Student: The target is a ketosteroid isomerase-like protein from Alphaproteobacteria.

Target sequence: MSEESTVLAVAERFFAAVEAGDAATVRDSYAPDVVIWHGHTRQQQDRETNVDTLTQFIALTGDRRYTDRKLRFFPGGFVQQHLLIATSNGGAVLELPAALVCEVADGRITRLEEYFDNAAVIEWSQAPNFA

Starting nanobody: DVQLVESGGGLVQPGGSLRLSCVASGFSLKNFGTGWVRQAPGKGLEWVSYIMVLGKTYYADSVEGRFAISRDNAKNTLYLQMNRLKPEDTAVYYCAKEYSIMGPHDVENMEIAGQGTQVTVSS

A model of the two together, with the target as the first chain:
């Protein structure tokens, strides 16, 4: 397979796993020493911490979908822009535009940078019908 | 508005124990991760412990094995059991709420709203 095909397949598997709530596949998509970075905190997470955070997000939401996806290869990685639509267990809806810049080596994500408006997440989590 | 009221601090000898409490209002512990940060004299804030919404716990290396975080969601109260206390644990302890459920477990993702409780470990 070409580098482009391999990298884009990694991206497709990763995002499908998140939509499915499949934290084990998400974990396997990361290199053991992956660095996950978020624009709103400007802080890094390791693999296990990121998977724990995602597991909590999955448990607090009944549905997660990536819509309006724009996935683009670059040598060594990919960029994805999307609208994340997530529904809390109580029915509160998050519509979150986001961008991810990811580096891929040996079929695994070695770095993931994610950018989104965290104020929208905070407001959503405070909704009366969140839980 | 988020309100956090810490209590349970005091003076204790090295090797002793204390149990800190934090009563939260303005949010529910069942919807946000919470934790403890501390500030030693003349130092910046240091993350101590964190408990996720789903109950998984995390500790700074300096306190792991000695401190235990817990909570009572019905009372909206967070606890920190501190055992085998050392002089280095002397600090004002604050409980804190995470800003984002999608953020890291460190001081920059933690909101402090209370006055804290003083813990002093001295012979």
């Amino acid at each position: 397979m070409s580098e482009e095909s391999t990298v884009l397949a990694v991206a497709e598997r990763f995002f499908a796993a998140v939509e499915a709530g499949d934290a084990a596949t998400v974990r396997d998509s990361y290199a053991p020493d992956v660095v996950i970075w978020h624009g709103h905190t400007r802080q890094q997470q390791d693999r296990e911490t990121n998977v724990d955070t995602l597991t909590q997000f999955i448990a607090l939401t009944g549905d997660r979908r990536y819509t309006d996806r724009k996935l683009r290869f670059f040598p060594g990685g990919f960029v994805q822009q999307h609208l994340l639509i997530a529904t809390s267990n109580g029915g509160a809806v998050l519509e979150l535009p986001a961008a991810l810049v990811c580096e891929v080596a040996d079929g695994r994500i070695t770095r993931l940078e994610e950018y989104f408006d965290n104020a929208a997440v905070i407001e959503w989590s405070q909704a009366p019908n969140f839980a | 508005d988020v309100q956090l009221v810490e209590s349970g601090g005091g003076l204790v000898q090295p090797g002793g124990s204390l149990r800190l409490s934090c009563v939260a209002s303005g949010f529910s512990l069942k919807n946000f991760g919470t934790g403890w940060v501390r500030q030693a004299p003349g130092k910046g804030l240091e993350w101590v412990s964190y408990i996720m919404v789903l109950g998984k716990t995390y500790y700074a290396d300096s306190v792991e094995g000695r401190f235990a975080i817990s909570r009572d969601n019905a009372k909206n109260t967070l606890y920190l059991q501190m055992n085998r206390l050392k002089p280095e644990d002397t600090a004002v302890y604050y409980c804190a709420k995470e800003y984002s459920i999608m953020g890291p477990h460190d001081v920059e993702n933690m909101e402090i709203a209370g006055q804290g409780t003083q813990v002093t470990v001295s012979s």

Tutor: All structures and outcomes here are a model's predictions, plausible but unverified by experiment.

Student: The first trial is Y58P. The binder's Y58 hydrogen-bonds to target D52. What happens?

Tutor: Computed binding goes down, and the nanobody has no reliable placement. Proline cannot make that bond and may also distort the backbone.

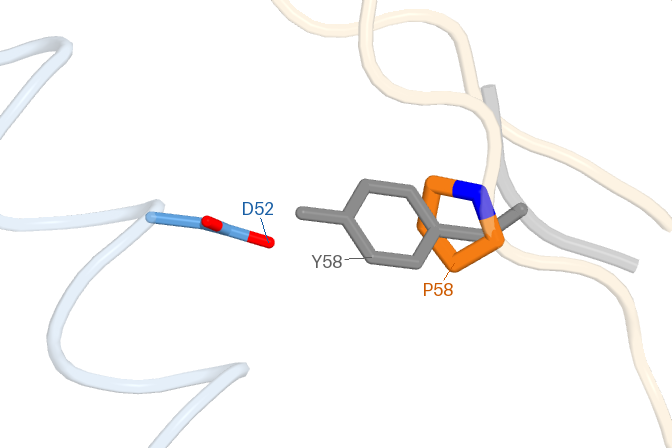
Y58P beside target D52, with the old side chain gray, the new one orange and target residues blue. Here and below, any dashes link polar atoms that lie close in one sampled model; the text counts only contacts that most of the models share.

Student: What about Y99K? The binder's Y99 only grazes target I122.

Tutor: It ranks higher and becomes the best design so far. K99 packs against I122 and makes a backbone hydrogen bond to target S125, while binder N31 and I101 gain contacts with target A131 and F57, respectively. The slimmer, flexible lysine probably lets the loop settle closer.

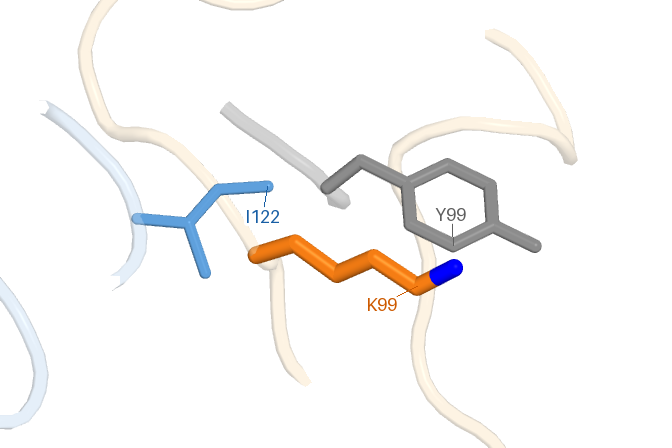
Y99K beside target I122.

Student: Next, K99Y comes with I101A. K99 has those contacts, while I101 lies against target F57, L60 and W124 and makes a backbone hydrogen bond to Q56.

Tutor: The pair is far inferior by the score, with no dependable pose. Restoring tyrosine presumably gives back the earlier gain, and alanine probably adds to the loss by leaving a hydrophobic patch unfilled.

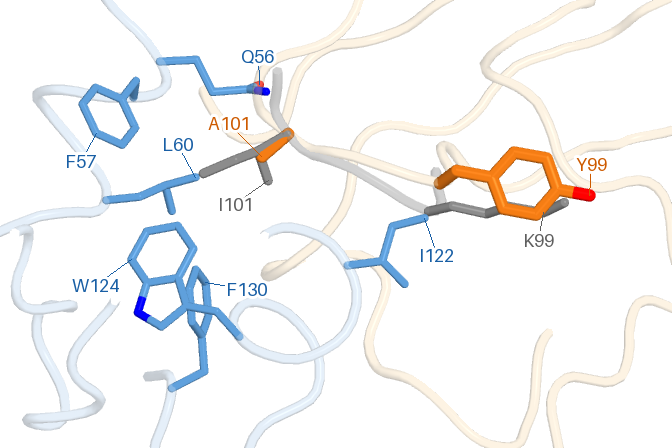
K99Y and I101A among target Q56, F57, L60, I122 and W124.

Student: And D106R, where the aspartate hydrogen-bonds to target Q43?

Tutor: That gives a poorer predicted binder. R106 finds no lasting partner on the target. Its bulk or reversed charge may matter more than the lost bond.

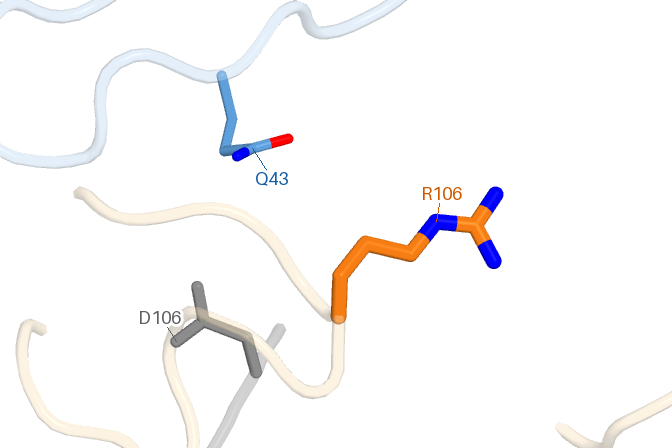
D106R beside target Q43.

Student: Binder K56 rests against target D52 and forms a salt bridge with it. How does K56N fare?

Tutor: It ranks about the same, so K56 stays. Asparagine hydrogen-bonds to D52, which suggests that a neutral polar partner can stand in for the charge pair.

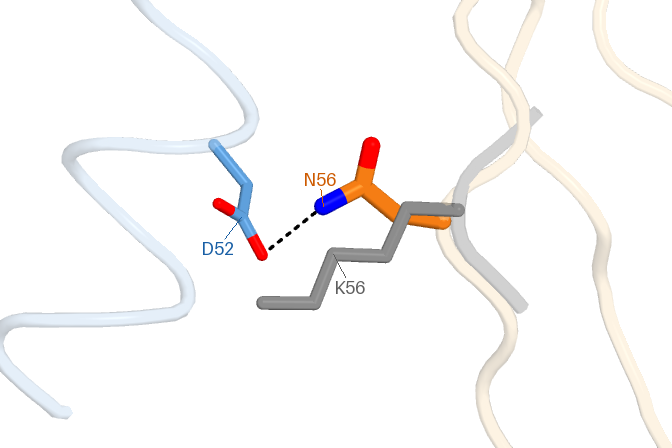
K56N beside target D52.

Student: E98R replaces a glutamate that hydrogen-bonds to target Q56. What follows?

Tutor: Computed binding goes down sharply, and the complex becomes uncertain. Arginine is longer and donates hydrogen bonds where glutamate accepts them, so it may suit neither Q56 nor the base of the binder's loop.

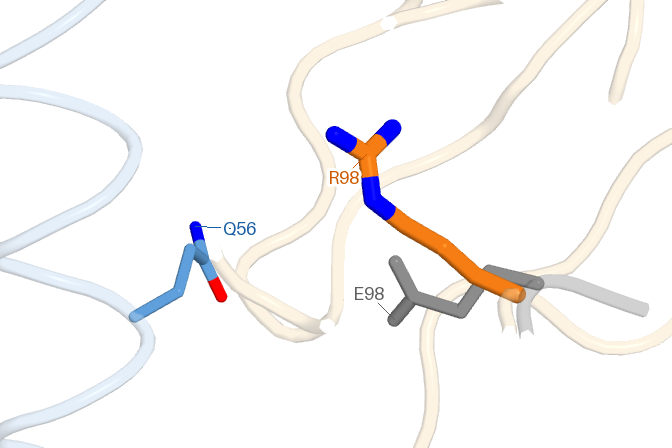
E98R beside target Q56.

Student: Now F32E together with Y58P. F32 touches target F130, and Y58 both packs and hydrogen-bonds with target D52.

Tutor: This ranks far lower, with no clear binding arrangement. Y58P is already unfavorable alone in the starting design. A charge facing the F130 ring may add a penalty, but that substitution is not isolated.

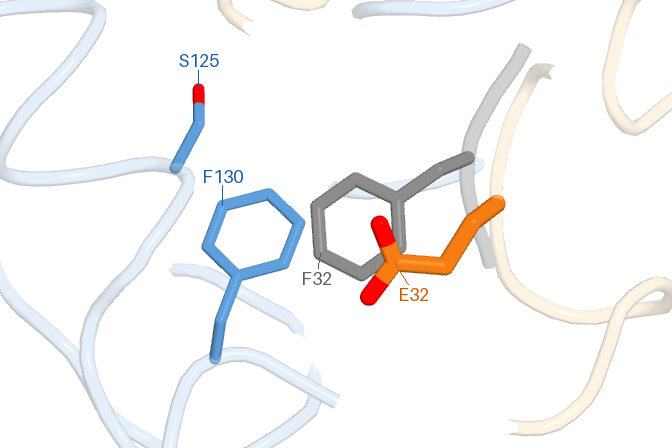
F32E near target S125 and F130.

Student: What of E98R with P104R? E98 bonds to target Q56, and P104 sits against target T41.

Tutor: It is a much poorer predicted binder, and its position is unresolved. E98R alone causes a large drop, so this says little about P104R.

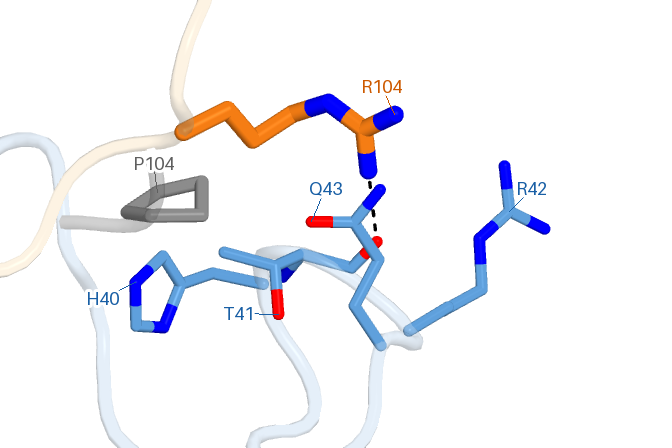
P104R near target H40, T41, R42 and Q43.

Student: Binder S100 hydrogen-bonds to target N118 and leans on I122. What does S100R do?

Tutor: The design ranks far lower and has no trustworthy pose. Serine makes its bond at short range, in a space probably too tight for arginine.

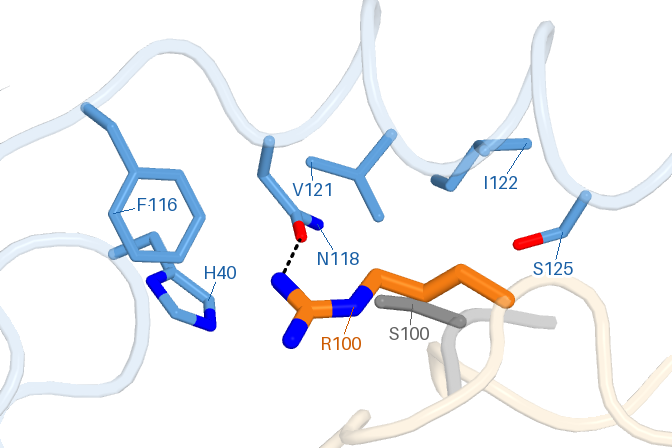
S100R among target H40, F116, N118, V121 and I122.

Student: And S100L, replacing the same serine beside target N118 and I122?

Tutor: Computed binding again goes down steeply, without a settled placement. Leucine is uncharged, so extra bulk or the missing hydroxyl is the likelier explanation for both results.

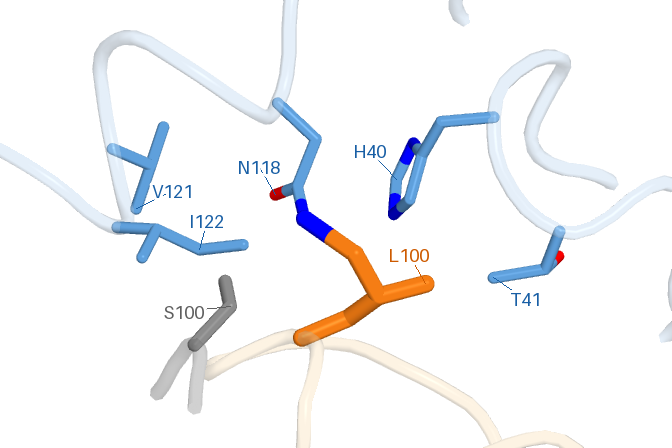
S100L among target H40, T41, N118, V121 and I122.

Student: The next trial is L54V. The leucine contacts T55 and A59 on a target helix.

Tutor: It is superior by the score and is now the best design so far. V54 keeps only the T55 contact. A shorter side chain may sit more comfortably against the helix, though the contacts alone do not explain the gain.

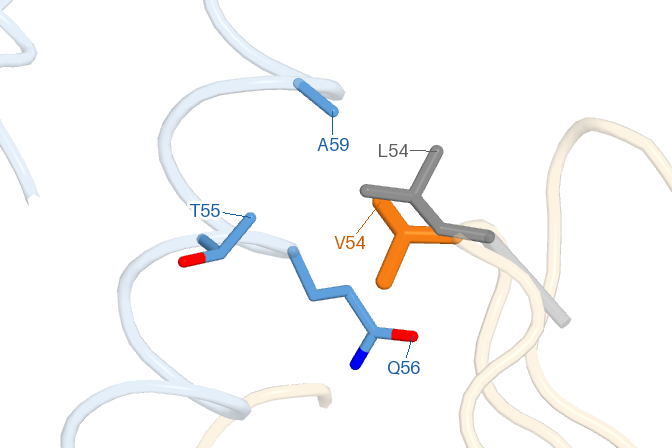
L54V near target T55, Q56 and A59.

Student: How about V54A with G103I? V54 touches target T55, and G103 just brushes target H40.

Tutor: Together they rank far lower, and no convincing complex emerges. Alanine may give up packing, while isoleucine may crowd a turn that needs glycine. This trial cannot separate the two.

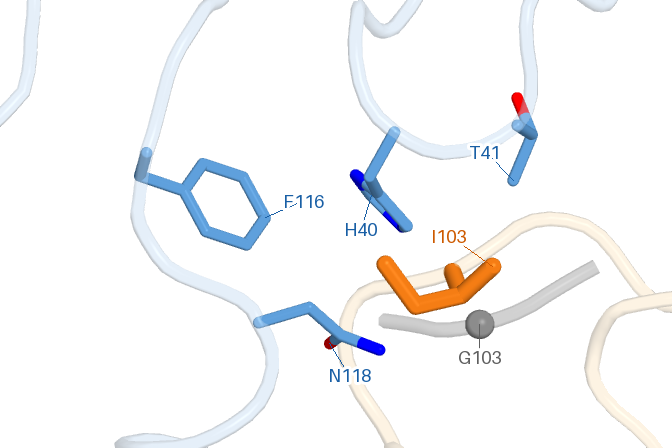
G103I near target H40, T41, F116 and N118.

Student: Then G103K alone, at that glycine next to target H40?

Tutor: It is far inferior by the score, also lacking a reliable pose. Glycine seems to matter despite its faint contact, perhaps because the loop needs its flexibility or has no room for a side chain.

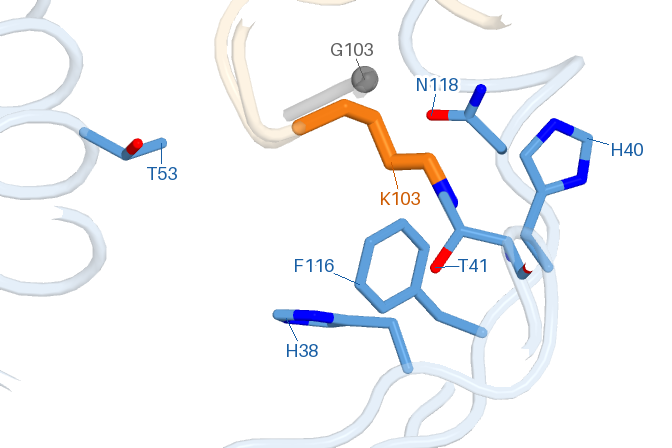
G103K among target H38, H40, T41, F116 and N118.

Student: Next are M102F and D106S. M102 nestles against target F57, F116 and V121, with a backbone hydrogen bond to H40. D106 by now hardly reaches target Q43.

Tutor: Computed binding goes up greatly, and both substitutions are carried forward. F102 keeps the methionine's contacts and adds target T53, while S106 has no stable contact. Binder Y58 gains target T49, and binder I101 now packs against target Q56 but leaves L60 and W124. A rigid ring plausibly fills the hydrophobic patch better, but neither substitution can be credited alone.

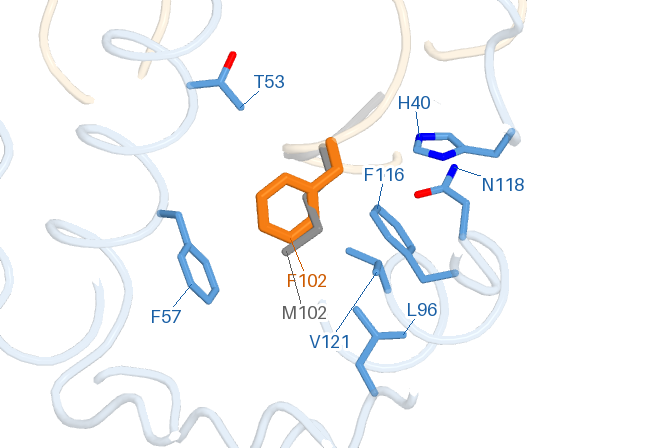
M102F among target H40, T53, F57, F116 and V121.

Student: What about N31H with E98K? N31 rests on target A131, and E98 now only skims target Q56.

Tutor: That is a much poorer predicted binder, with its placement in doubt. The result echoes E98R, hinting that positive charge at binder position 98 is unwelcome, although N31H may contribute.

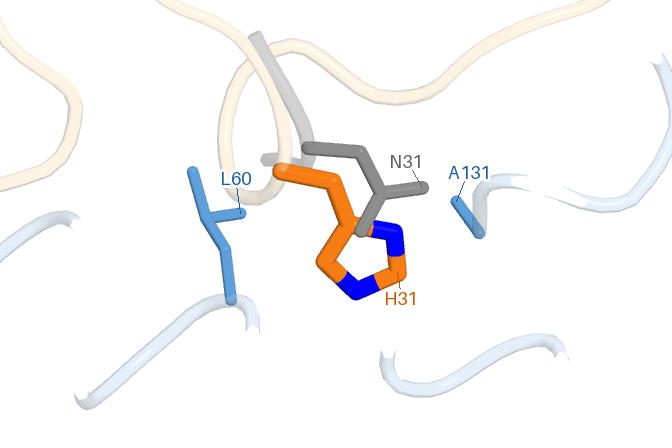
N31H near target L60 and A131.

Student: Binder Y58 packs against target T49 and D52 and hydrogen-bonds to the latter. How does Y58W do?

Tutor: It ranks lower. Tryptophan keeps T49 but loses both interactions with D52, so an aromatic ring without tyrosine's hydroxyl appears to do only part of the job.

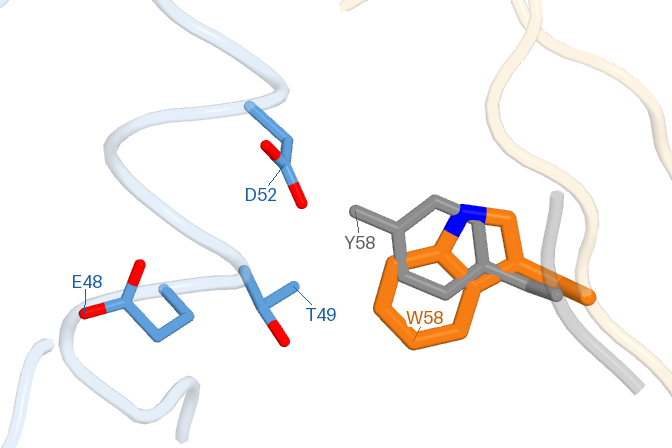
Y58W near target E48, T49 and D52.

Student: And I101P, where the isoleucine lies against target Q56 and F57?

Tutor: Computed binding goes down a long way. Proline touches target L60 instead of those two. It probably lacks isoleucine's reach and may bend the loop unfavorably.

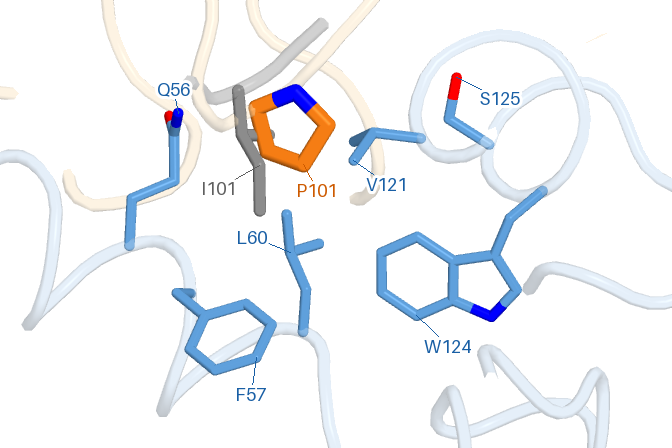
I101P among target Q56, F57, L60 and W124.

Student: Which design comes out best overall?

Tutor: The one carrying L54V, Y99K, M102F and D106S. It ranks far higher than the start, and its interface is predicted with confidence.

Final sequence: DVQLVESGGGLVQPGGSLRLSCVASGFSLKNFGTGWVRQAPGKGLEWVSYIMVVGKTYYADSVEGRFAISRDNAKNTLYLQMNRLKPEDTAVYYCAKEKSIFGPHSVENMEIAGQGTQVTVSS

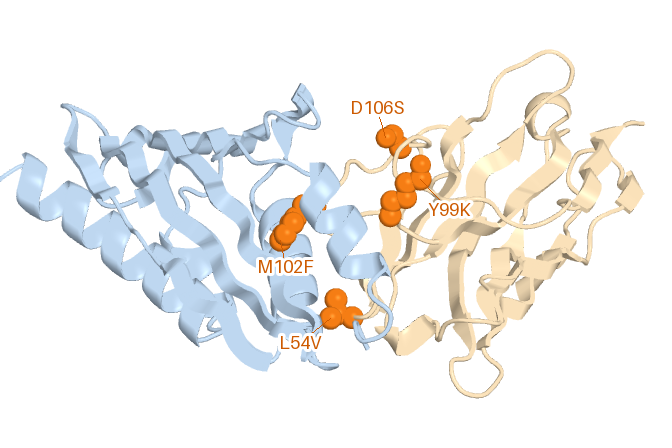
The final complex, with the target pale blue, the binder pale orange and side chains that differ from the start as orange spheres.

Student: So what does this target want from a binder?

Tutor: The predictions favor two gripping regions. In the binder's long loop, they favor a flexible K99 against target I122 and S125, a small polar S100 bonding to target N118, and a branched hydrophobic I101 against target Q56 and F57. Binder F102, favored in combination with S106, covers target T53, F57, F116 and V121, and binder P104 rests on target T41.

Along the target helix from T49 to L60, the favored design packs binder M52, V53 and a compact V54, while Y50 and the V53 backbone hydrogen-bond to target Q56. Target D52 is best served by tyrosine at binder position 58 and a polar partner, lysine or asparagine, at 56. Binder N31 and F32 add contacts with target A131 and F130.

In the binder, the predictions favor keeping E98 and G103, and avoiding bulky side chains at 100, arginine at 98 or 106, tryptophan at 58, and proline at 58 or 101.